The target is a nuclear transport factor 2 family protein from Bacillales. The site lies mainly on its helices, where a hydrophobic patch is bordered by charged side chains and polar loops.

Target sequence: MEVLLMDNFLKSNEMVNYPSAIEVFEQALAGFRANDPLPWITLLDDDALLELPFNPPGQPKRLSGKKAILSYFESLPASIDFESFSEVFIHSLDDRDWVVAELTAKGTIQASGKTYDNRYVIVMNTSEGQIRLQRDYFNPLTAIDS

The starting design was a 71-residue minibinder: MESNEEILERVRRERYSEMGKMILVAYVYALMKESGHPPPGNFKEAARMAKDMSNEEFEEFVKDLLDEIER

Computed backbone of the complex, before any changes:
């Protein structure tokens, strides 16, 4: 009896207090536009899953856990100096803890100095404002042509 | 499991963008947390300091952080 009453009260309160997946995505993107990964890093759950389904052969397609994700991105040899994010379309879903976004990312590939221009679809799932899943679809052929 | 020496070798050999330096600091702080060694201060502050460091300063900063894990 008391558990049911407390549960109903908490559900009503919680729906007001947590950012949506769209809001989480927007905070991370705003950080990257300012050359600041810290909002994104802070929003990653310790057990977050990052999927990169189109990563080239020999590179991971799944990274499980915040430590693995950070380790992958800090030392990536083909690092890209991102200069802009444009054509951003954010699609709401029935579940506020899911978002699909499209964007164009442009920059310079550090290893070669060549232009990087890629179109992304990013799927993100959050729980209580923390990223539980991020799935980045990008065109691997754009890196090859550069 | 990547060793401290492997991390330092990578820092010496690779170029790190401002963003990459900040991410590496966050990674080292995560290692400290897992090892049961409380990190020295706030990782966000440390990351912001690191992005402006020269490559030589950054290597020394990372070495100092990793030495805390070995204690």
């Amino acid at each position: 009896m008391e558990v049911l009453l407390m549960d109903n009260f908490l559900k009503s309160n919680e729906m007001v207090n947590y950012p949506s997946a769209i809001e989480v995505f927007e905070q991370a993107l705003a950080g990257f536009r300012a050359n600041d990964p810290l909002p994104w890093i802070t929003l990653l759950d310790d057990d977050a899953l990052l999927e990169l389904p189109f990563n080239p052969p020999g590179q991971p397609k799944r990274l499980s856990g915040k430590k693995a994700i950070l380790s992958y991105f800090e030392s990536l040899p083909a690092s890209i100096d991102f200069e802009s994010f444009s054509e951003v379309f954010i699609h709401s879903l029935d579940d506020r803890d899911w978002v699909v976004a499209e964007l164009t990312a442009k920059g310079t590939i550090q290893a070669s100095g060549k232009t990087y221009d890629n179109r992304y679809v990013i799927v993100m799932n959050t729980s209580e404002g923390q990223i539980r899943l991020q799935r980045d679809y990008f065109n691997p052929l754009t890196a090859i042509d550069s | 499991m990547e060793s401290n020496e492997e991390i330092l070798e990578r820092v010496r050999r690779e170029r790190y963008s401002e963003m990459g330096k900040m991410i590496l600091v966050a990674y080292v702080y995560a290692l400290m947390k897992e090892s049961g060694h409380p990190p020295p201060g706030n990782f966000k502050e440390a990351a912001r300091m690191a992005k402006d460091m020269s490559n030589e300063e950054f290597e020394e900063f990372v070495k100092d952080l990793l030495d805390e894990i070995e204690r």

The binder's helix 2 lay across the patch, with Met19, Met22, Ile23, Ala26 and Tyr27 covering target residues including Phe32, Pro37, Leu38, Ile41, Leu70 and Phe73. Helix 3 rested on the target's Leu38, Ile41 and Thr42. Around the edge, the binder's Arg10, Lys33 and Glu34 formed salt bridges with the target's Glu74, Asp46 and Lys67, respectively.

All structures and outcomes here are computed predictions, untested by experiment. Every mutation was in the binder, and each mutant was built on and compared with the baseline, the best design up to that point.

## Mutant 1: F43E

Phe43, in the binder's helix 3, packed against the target's Ile41. Replacing it with glutamate was predicted to be neutral, and the baseline stood. Glu43 only grazed Ile41, which suggests that the aromatic ring had been contributing little.

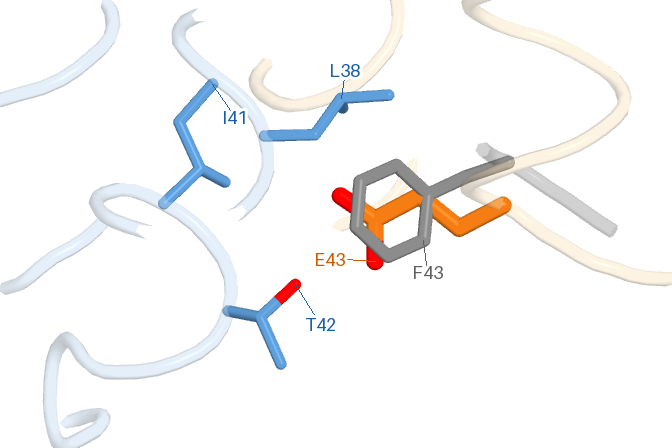
F43E is shown near the target's Leu38, Ile41 and Thr42, with the old side chain gray, the new one orange and target residues blue. Only one of the repeated predictions is pictured each time, with dashes for its possible hydrogen bonds; the text counts only contacts that most of the models share.

## Mutant 2: F43M

The same Phe43, resting on the target's Ile41, was changed to methionine. This was predicted to improve binding, and F43M entered the baseline. Met43 packed against the target's Leu38 instead. A flexible, nonpolar chain probably fitted this surface better than either a rigid ring or a carboxylate.

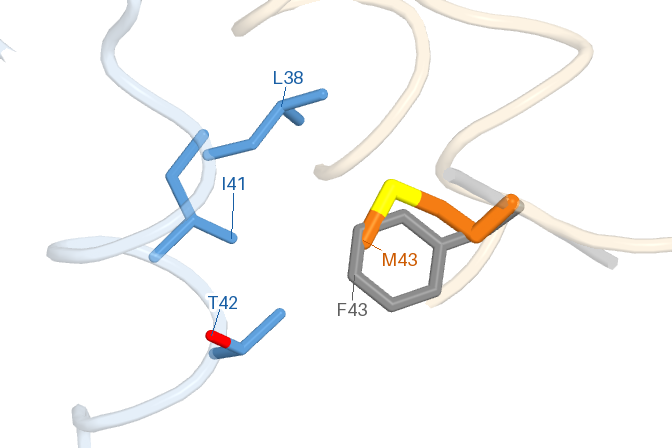
F43M is shown with the target's Leu38, Ile41 and Thr42.

## Mutant 3: G20R

Gly20, in the binder's helix 2, made only marginal contact with the target's Glu74. Arginine here was predicted to be beneficial and was carried forward. Arg20 lay against Glu74 and hydrogen-bonded to its backbone and to the target's Ser79. The long side chain apparently reached polar groups that glycine could not. This seems to have outweighed the binder's Tyr16 losing its packing on Glu74 and Glu2 sitting near that like charge.

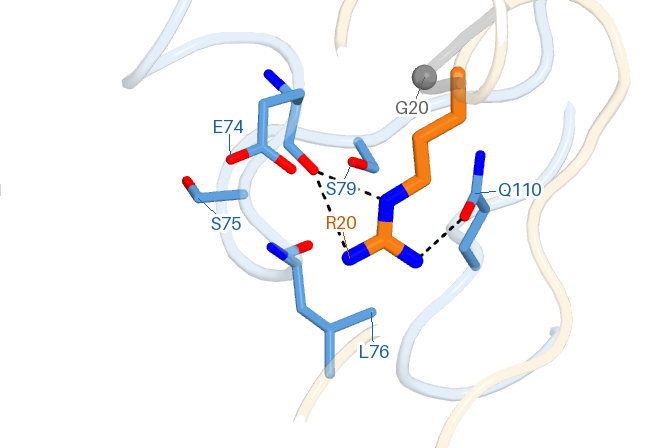
G20R is shown with the target's Glu74, Ser75, Leu76, Ser79 and Gln110.

## Mutant 4: L24W

Leu24, a turn further along helix 2, packed on the target's Glu74. Tryptophan in its place was predicted to impair binding, so leucine stayed.

Trp24 still touched Glu74, but other contacts shifted. The binder's Tyr27 and Leu31 left the target's Lys67, and Lys33 lost its salt bridge to Asp46. Tyr27 gained contact with Glu74, and the backbone of the binder's Glu14 bonded to the target's Gln110. The bulky indole may have displaced the helix, costing more than these gains repaid.

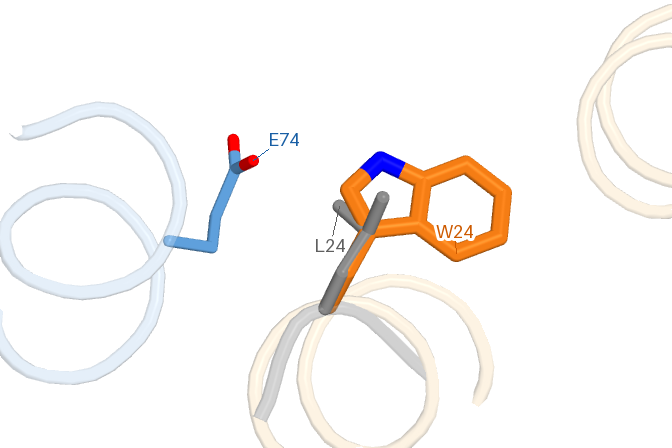
L24W is shown beside the target's Glu74.

## Mutant 5: E34K

Glu34, in the binder's helix 2, packed on the target's Lys67 and formed a salt bridge with it. Reversing the charge was predicted to be neutral and was not adopted. Lys34 kept the packing despite facing a like charge, while the binder's Leu31 lost touch with Lys67. The salt bridge was probably worth little, as is common where water competes for the charges.

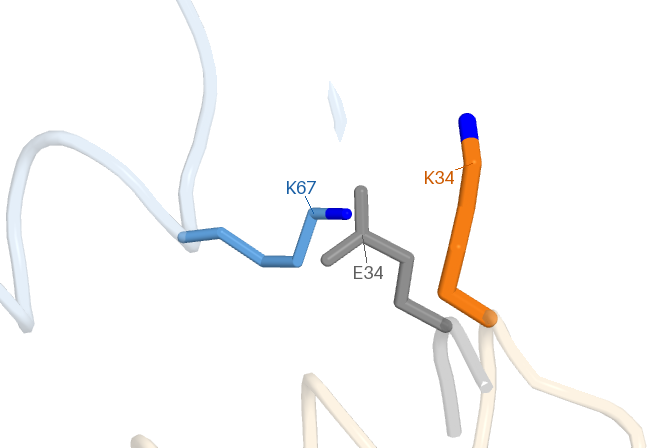
E34K is shown beside the target's Lys67.

## Mutant 6: S17A

Ser17, in the binder's loop before helix 2, hydrogen-bonded to the target's Gln110. The change to alanine was predicted to be strongly deleterious, and serine was retained. Ala17 merely brushed the target's Asp81 and Gln110. Removing the hydroxyl likely cost the loop a polar anchor, although the contacts alone do not account for so large an effect.

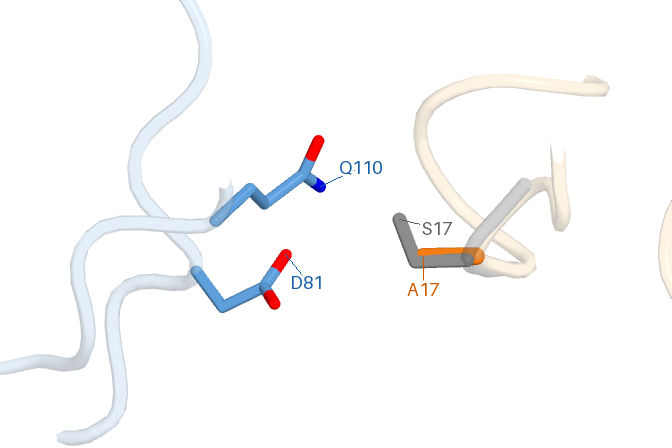
S17A is shown with the target's Asp81 and Gln110.

## Mutant 7: E14Q

Glu14, in the binder's helix 1, had no persistent contact with the target. Glutamine was predicted to leave binding essentially unchanged, and the baseline stood. Gln14 packed on the target's Leu76, while the binder's Tyr16 replaced Arg20 in packing against Glu74. These small rearrangements apparently brought no net gain.

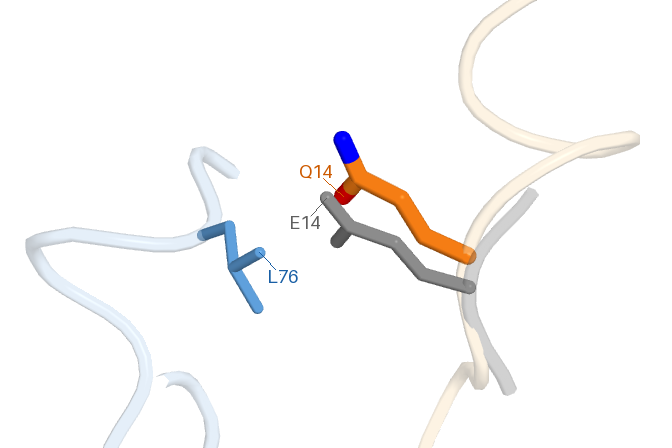
E14Q is shown beside the target's Leu76.

## Mutant 8: L31Q

The binder's Leu31, in helix 2, leaned on the target's Lys67 and was replaced by glutamine. The prediction was neutral, so leucine remained. Gln31 made the same contact. Lysine has a nonpolar stem and a charged tip, which may explain why either kind of neighbor suited it.

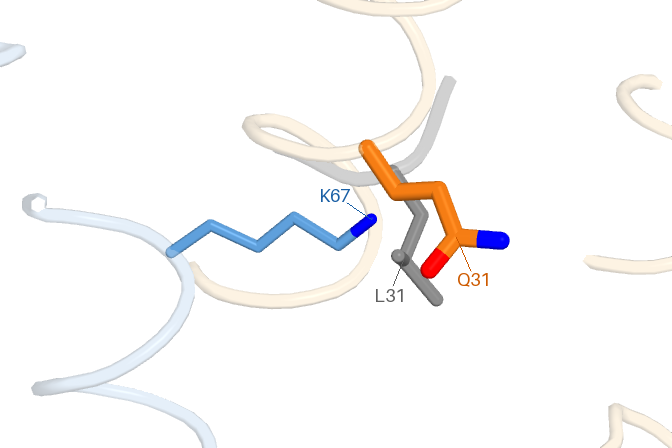
L31Q is shown beside the target's Lys67.

## Mutant 9: I23L

Ile23 sat at the center of the binder's helix 2 face, touching the target's Pro37, Leu70, Phe73 and Glu74. Its isomer leucine was predicted to be neutral and was not kept. Leu23 exchanged Leu70 for Ile41, and the binder's Ala26 took up contact with Leu70. The patch stayed covered, probably why the different branching mattered little.

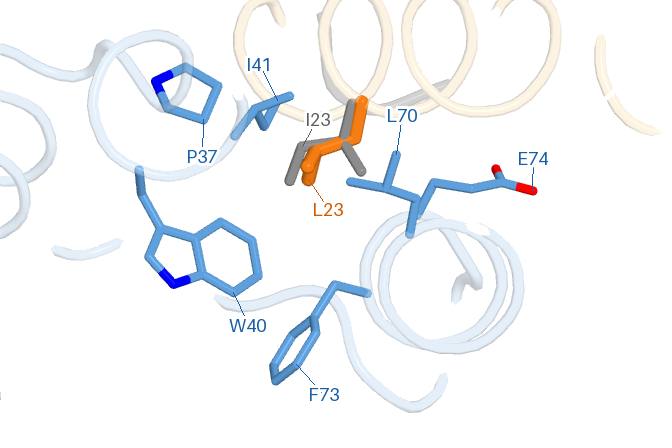
I23L is shown with the target's Pro37, Trp40, Ile41, Leu70, Phe73 and Glu74.

## Mutant 10: R15K and A30E

The binder's Arg15, in the loop, became lysine, and Ala30, in helix 2, became glutamate. Neither original residue had a lasting target contact. Together the mutations were predicted to improve binding, and both joined the baseline.

Glu30 packed on the target's Lys66 and formed a salt bridge with it, though it also lay near the like-charged Asp46. The backbone of Lys15 hydrogen-bonded to the target's Gln110, and the binder's Tyr16 gained a bond to the backbone of Glu74. The new charge pair, a better-seated loop or both could be responsible, since neither mutation was tried alone.

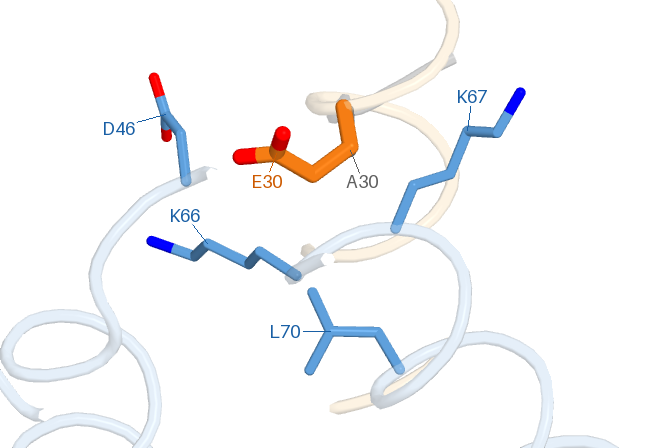
A30E is shown with the target's Asp46, Lys66, Lys67 and Leu70.

## Mutant 11: E6A

Glu6, in the binder's helix 1, made no steady contact with the target. Alanine was predicted to have no appreciable effect, leaving the baseline as it was. Ala6 also stayed clear of the target, so there was presumably little to gain or lose.

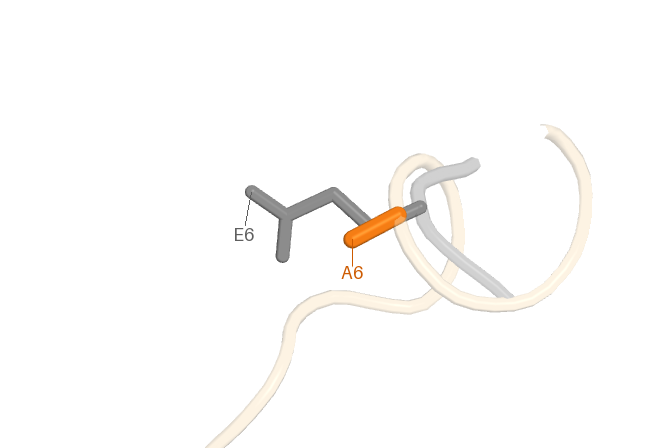
E6A is shown with no target residue close enough to draw.

## Mutant 12: K44I and E68I

Isoleucine replaced both the binder's Lys44, which packed from helix 3 on the target's Leu38 and Thr42, and Glu68, which lay away from the interface in helix 4. The pair was predicted to be neutral and was set aside. Ile44 touched Thr42 but not Leu38, and Ile68 reached nothing on the target. The added hydrophobicity apparently covered no new target surface.

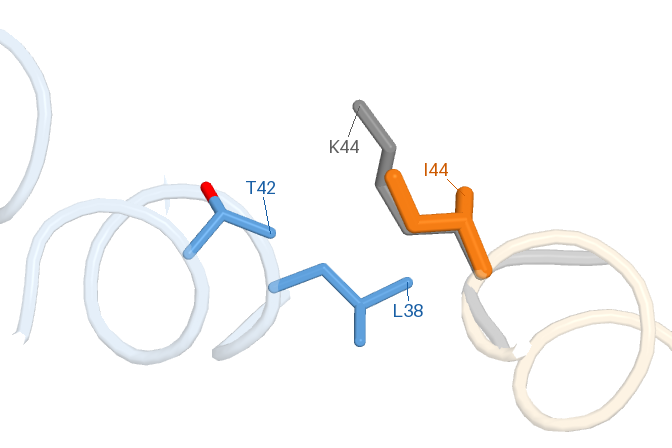
K44I is shown with the target's Leu38 and Thr42.

## Mutant 13: S17N

In the current baseline, the binder's Ser17 hydrogen-bonded to the target's Asp81. Asparagine was predicted to be neutral, and serine stayed. Asn17 preserved the bond to Asp81. Set beside the alanine result, this suggests that the position needed a hydrogen-bonding side chain, though not necessarily a hydroxyl.

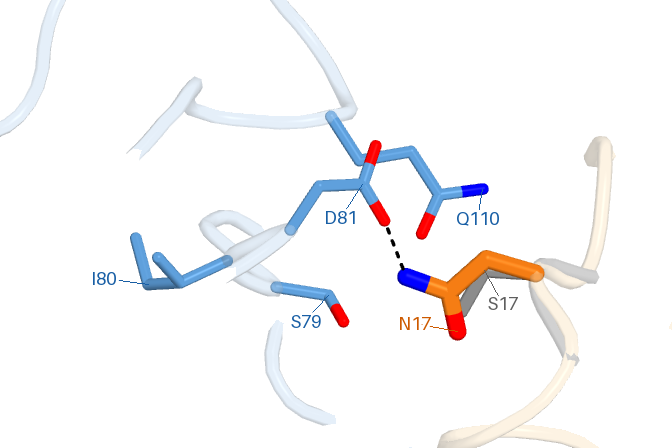
S17N is shown with the target's Ser79, Ile80, Asp81 and Gln110.

## Mutant 14: K44I

The binder's Lys44, lying on the target's Leu38 and Thr42, was changed to isoleucine on its own. Predicted binding held level, as did the baseline. Ile44 again contacted only Thr42. Neither the lysine's charge nor its reach to Leu38 seemed essential.

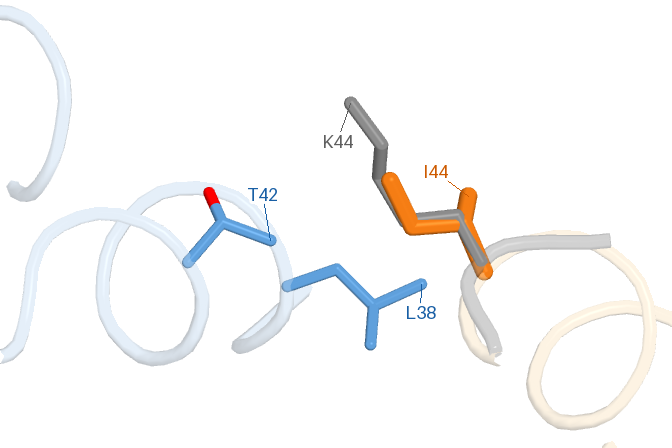
K44I is shown beside the target's Leu38 and Thr42.

## Mutant 15: E18G

Glu18, at the start of the binder's helix 2, just skimmed the target's Asn35. Glycine was predicted to be neutral and was not adopted. Gly18 had no steady target contact, implying that the glutamate had added little. Glycine often weakens a helix, but tends to cost less at its ends.

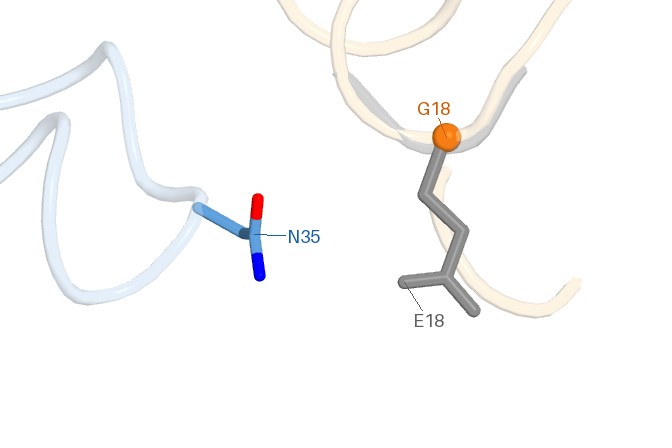
E18G is shown beside the target's Asn35.

## Mutant 16: E34D

The binder's Glu34, packed and salt-bridged against the target's Lys67, was shortened to aspartate. No real change in binding was predicted, and glutamate remained. Asp34 kept the salt bridge but lost the packing. Lysine had done the reverse, so neither interaction appeared indispensable.

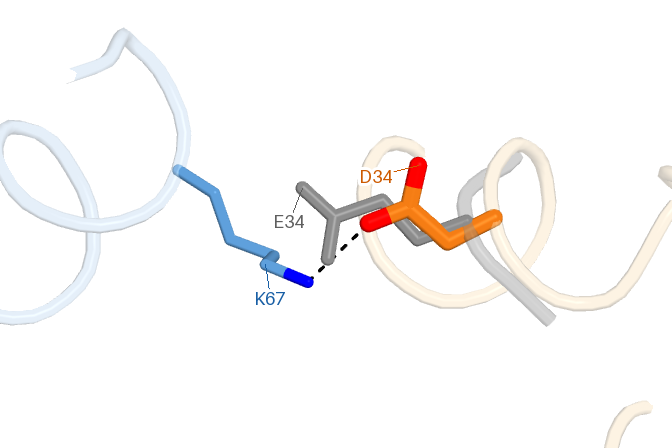
E34D is shown beside the target's Lys67.

## Mutant 17: S17N and K44I

This mutant changed the binder's Ser17, bonded to the target's Asp81, together with Lys44, packed on Leu38 and Thr42. The combination was predicted to be neutral and was not carried forward. Asn17 bonded to Asp81 and also to the backbone of the target's Ile80, while Ile44 touched Thr42. The extra bond brought no evident benefit, perhaps because the loop was already anchored.

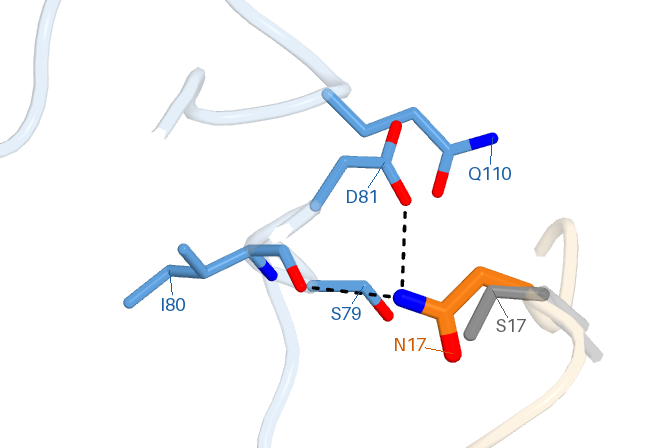
S17N is shown among the target's Ser79, Ile80, Asp81 and Gln110.

## Mutant 18: S3E and K44I

Ser3, in the binder's N-terminal loop, had no stable target contact and became glutamate. Lys44, on the target's Leu38 and Thr42, again became isoleucine. This pair was predicted to be neutral, and the baseline stood. Glu3 grazed the target's Ser71, Ile44 packed on Thr42, and the binder's Glu2 no longer sat near the target's Glu74. That like-charge contact had probably been a minor liability at most.

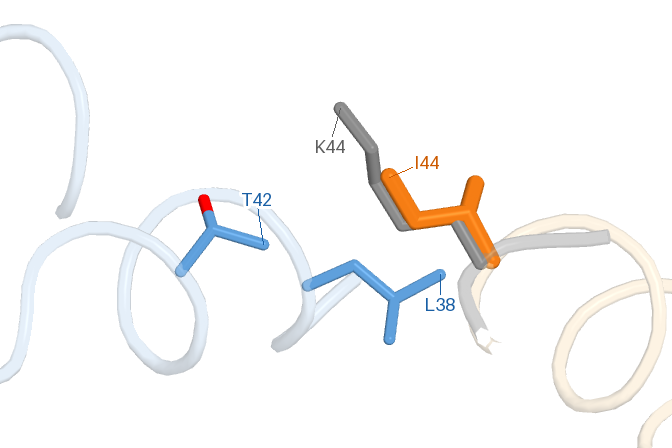
K44I is shown next to the target's Leu38 and Thr42.

## What the predictions favor

The best design was mutant 10, carrying R15K, G20R, A30E and F43M. It was predicted to bind far better than the starting design, with a confidently modelled interface.

Final sequence: MESNEEILERVRREKYSEMRKMILVAYVYELMKESGHPPPGNMKEAARMAKDMSNEEFEEFVKDLLDEIER

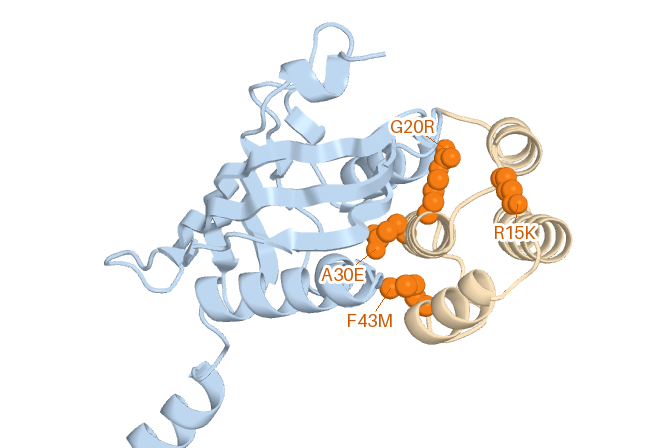
The final complex is shown with the target pale blue, the binder pale orange and the side chains that differ from the start as orange spheres.

The predictions favor a helix that covers the target's hydrophobic patch through binder positions 19, 22, 23, 26 and 27. Only position 23 was varied, and isoleucine and leucine served equally well. Flexible methionine was preferred at position 43, against the target's Leu38.

On the polar side, they favor a small hydrogen-bonding residue at binder position 17, facing the target's Asp81 and Gln110, and arginine at 20, reaching the Glu74 backbone and nearby loops. Glutamate at 30, opposite the target's Lys66, was favored as a pair with lysine at 15. Binder positions 31, 34 and 44 tolerated changes in polarity or charge. The changes to avoid are stripping the polar group from position 17 and placing a residue as bulky as tryptophan at position 24.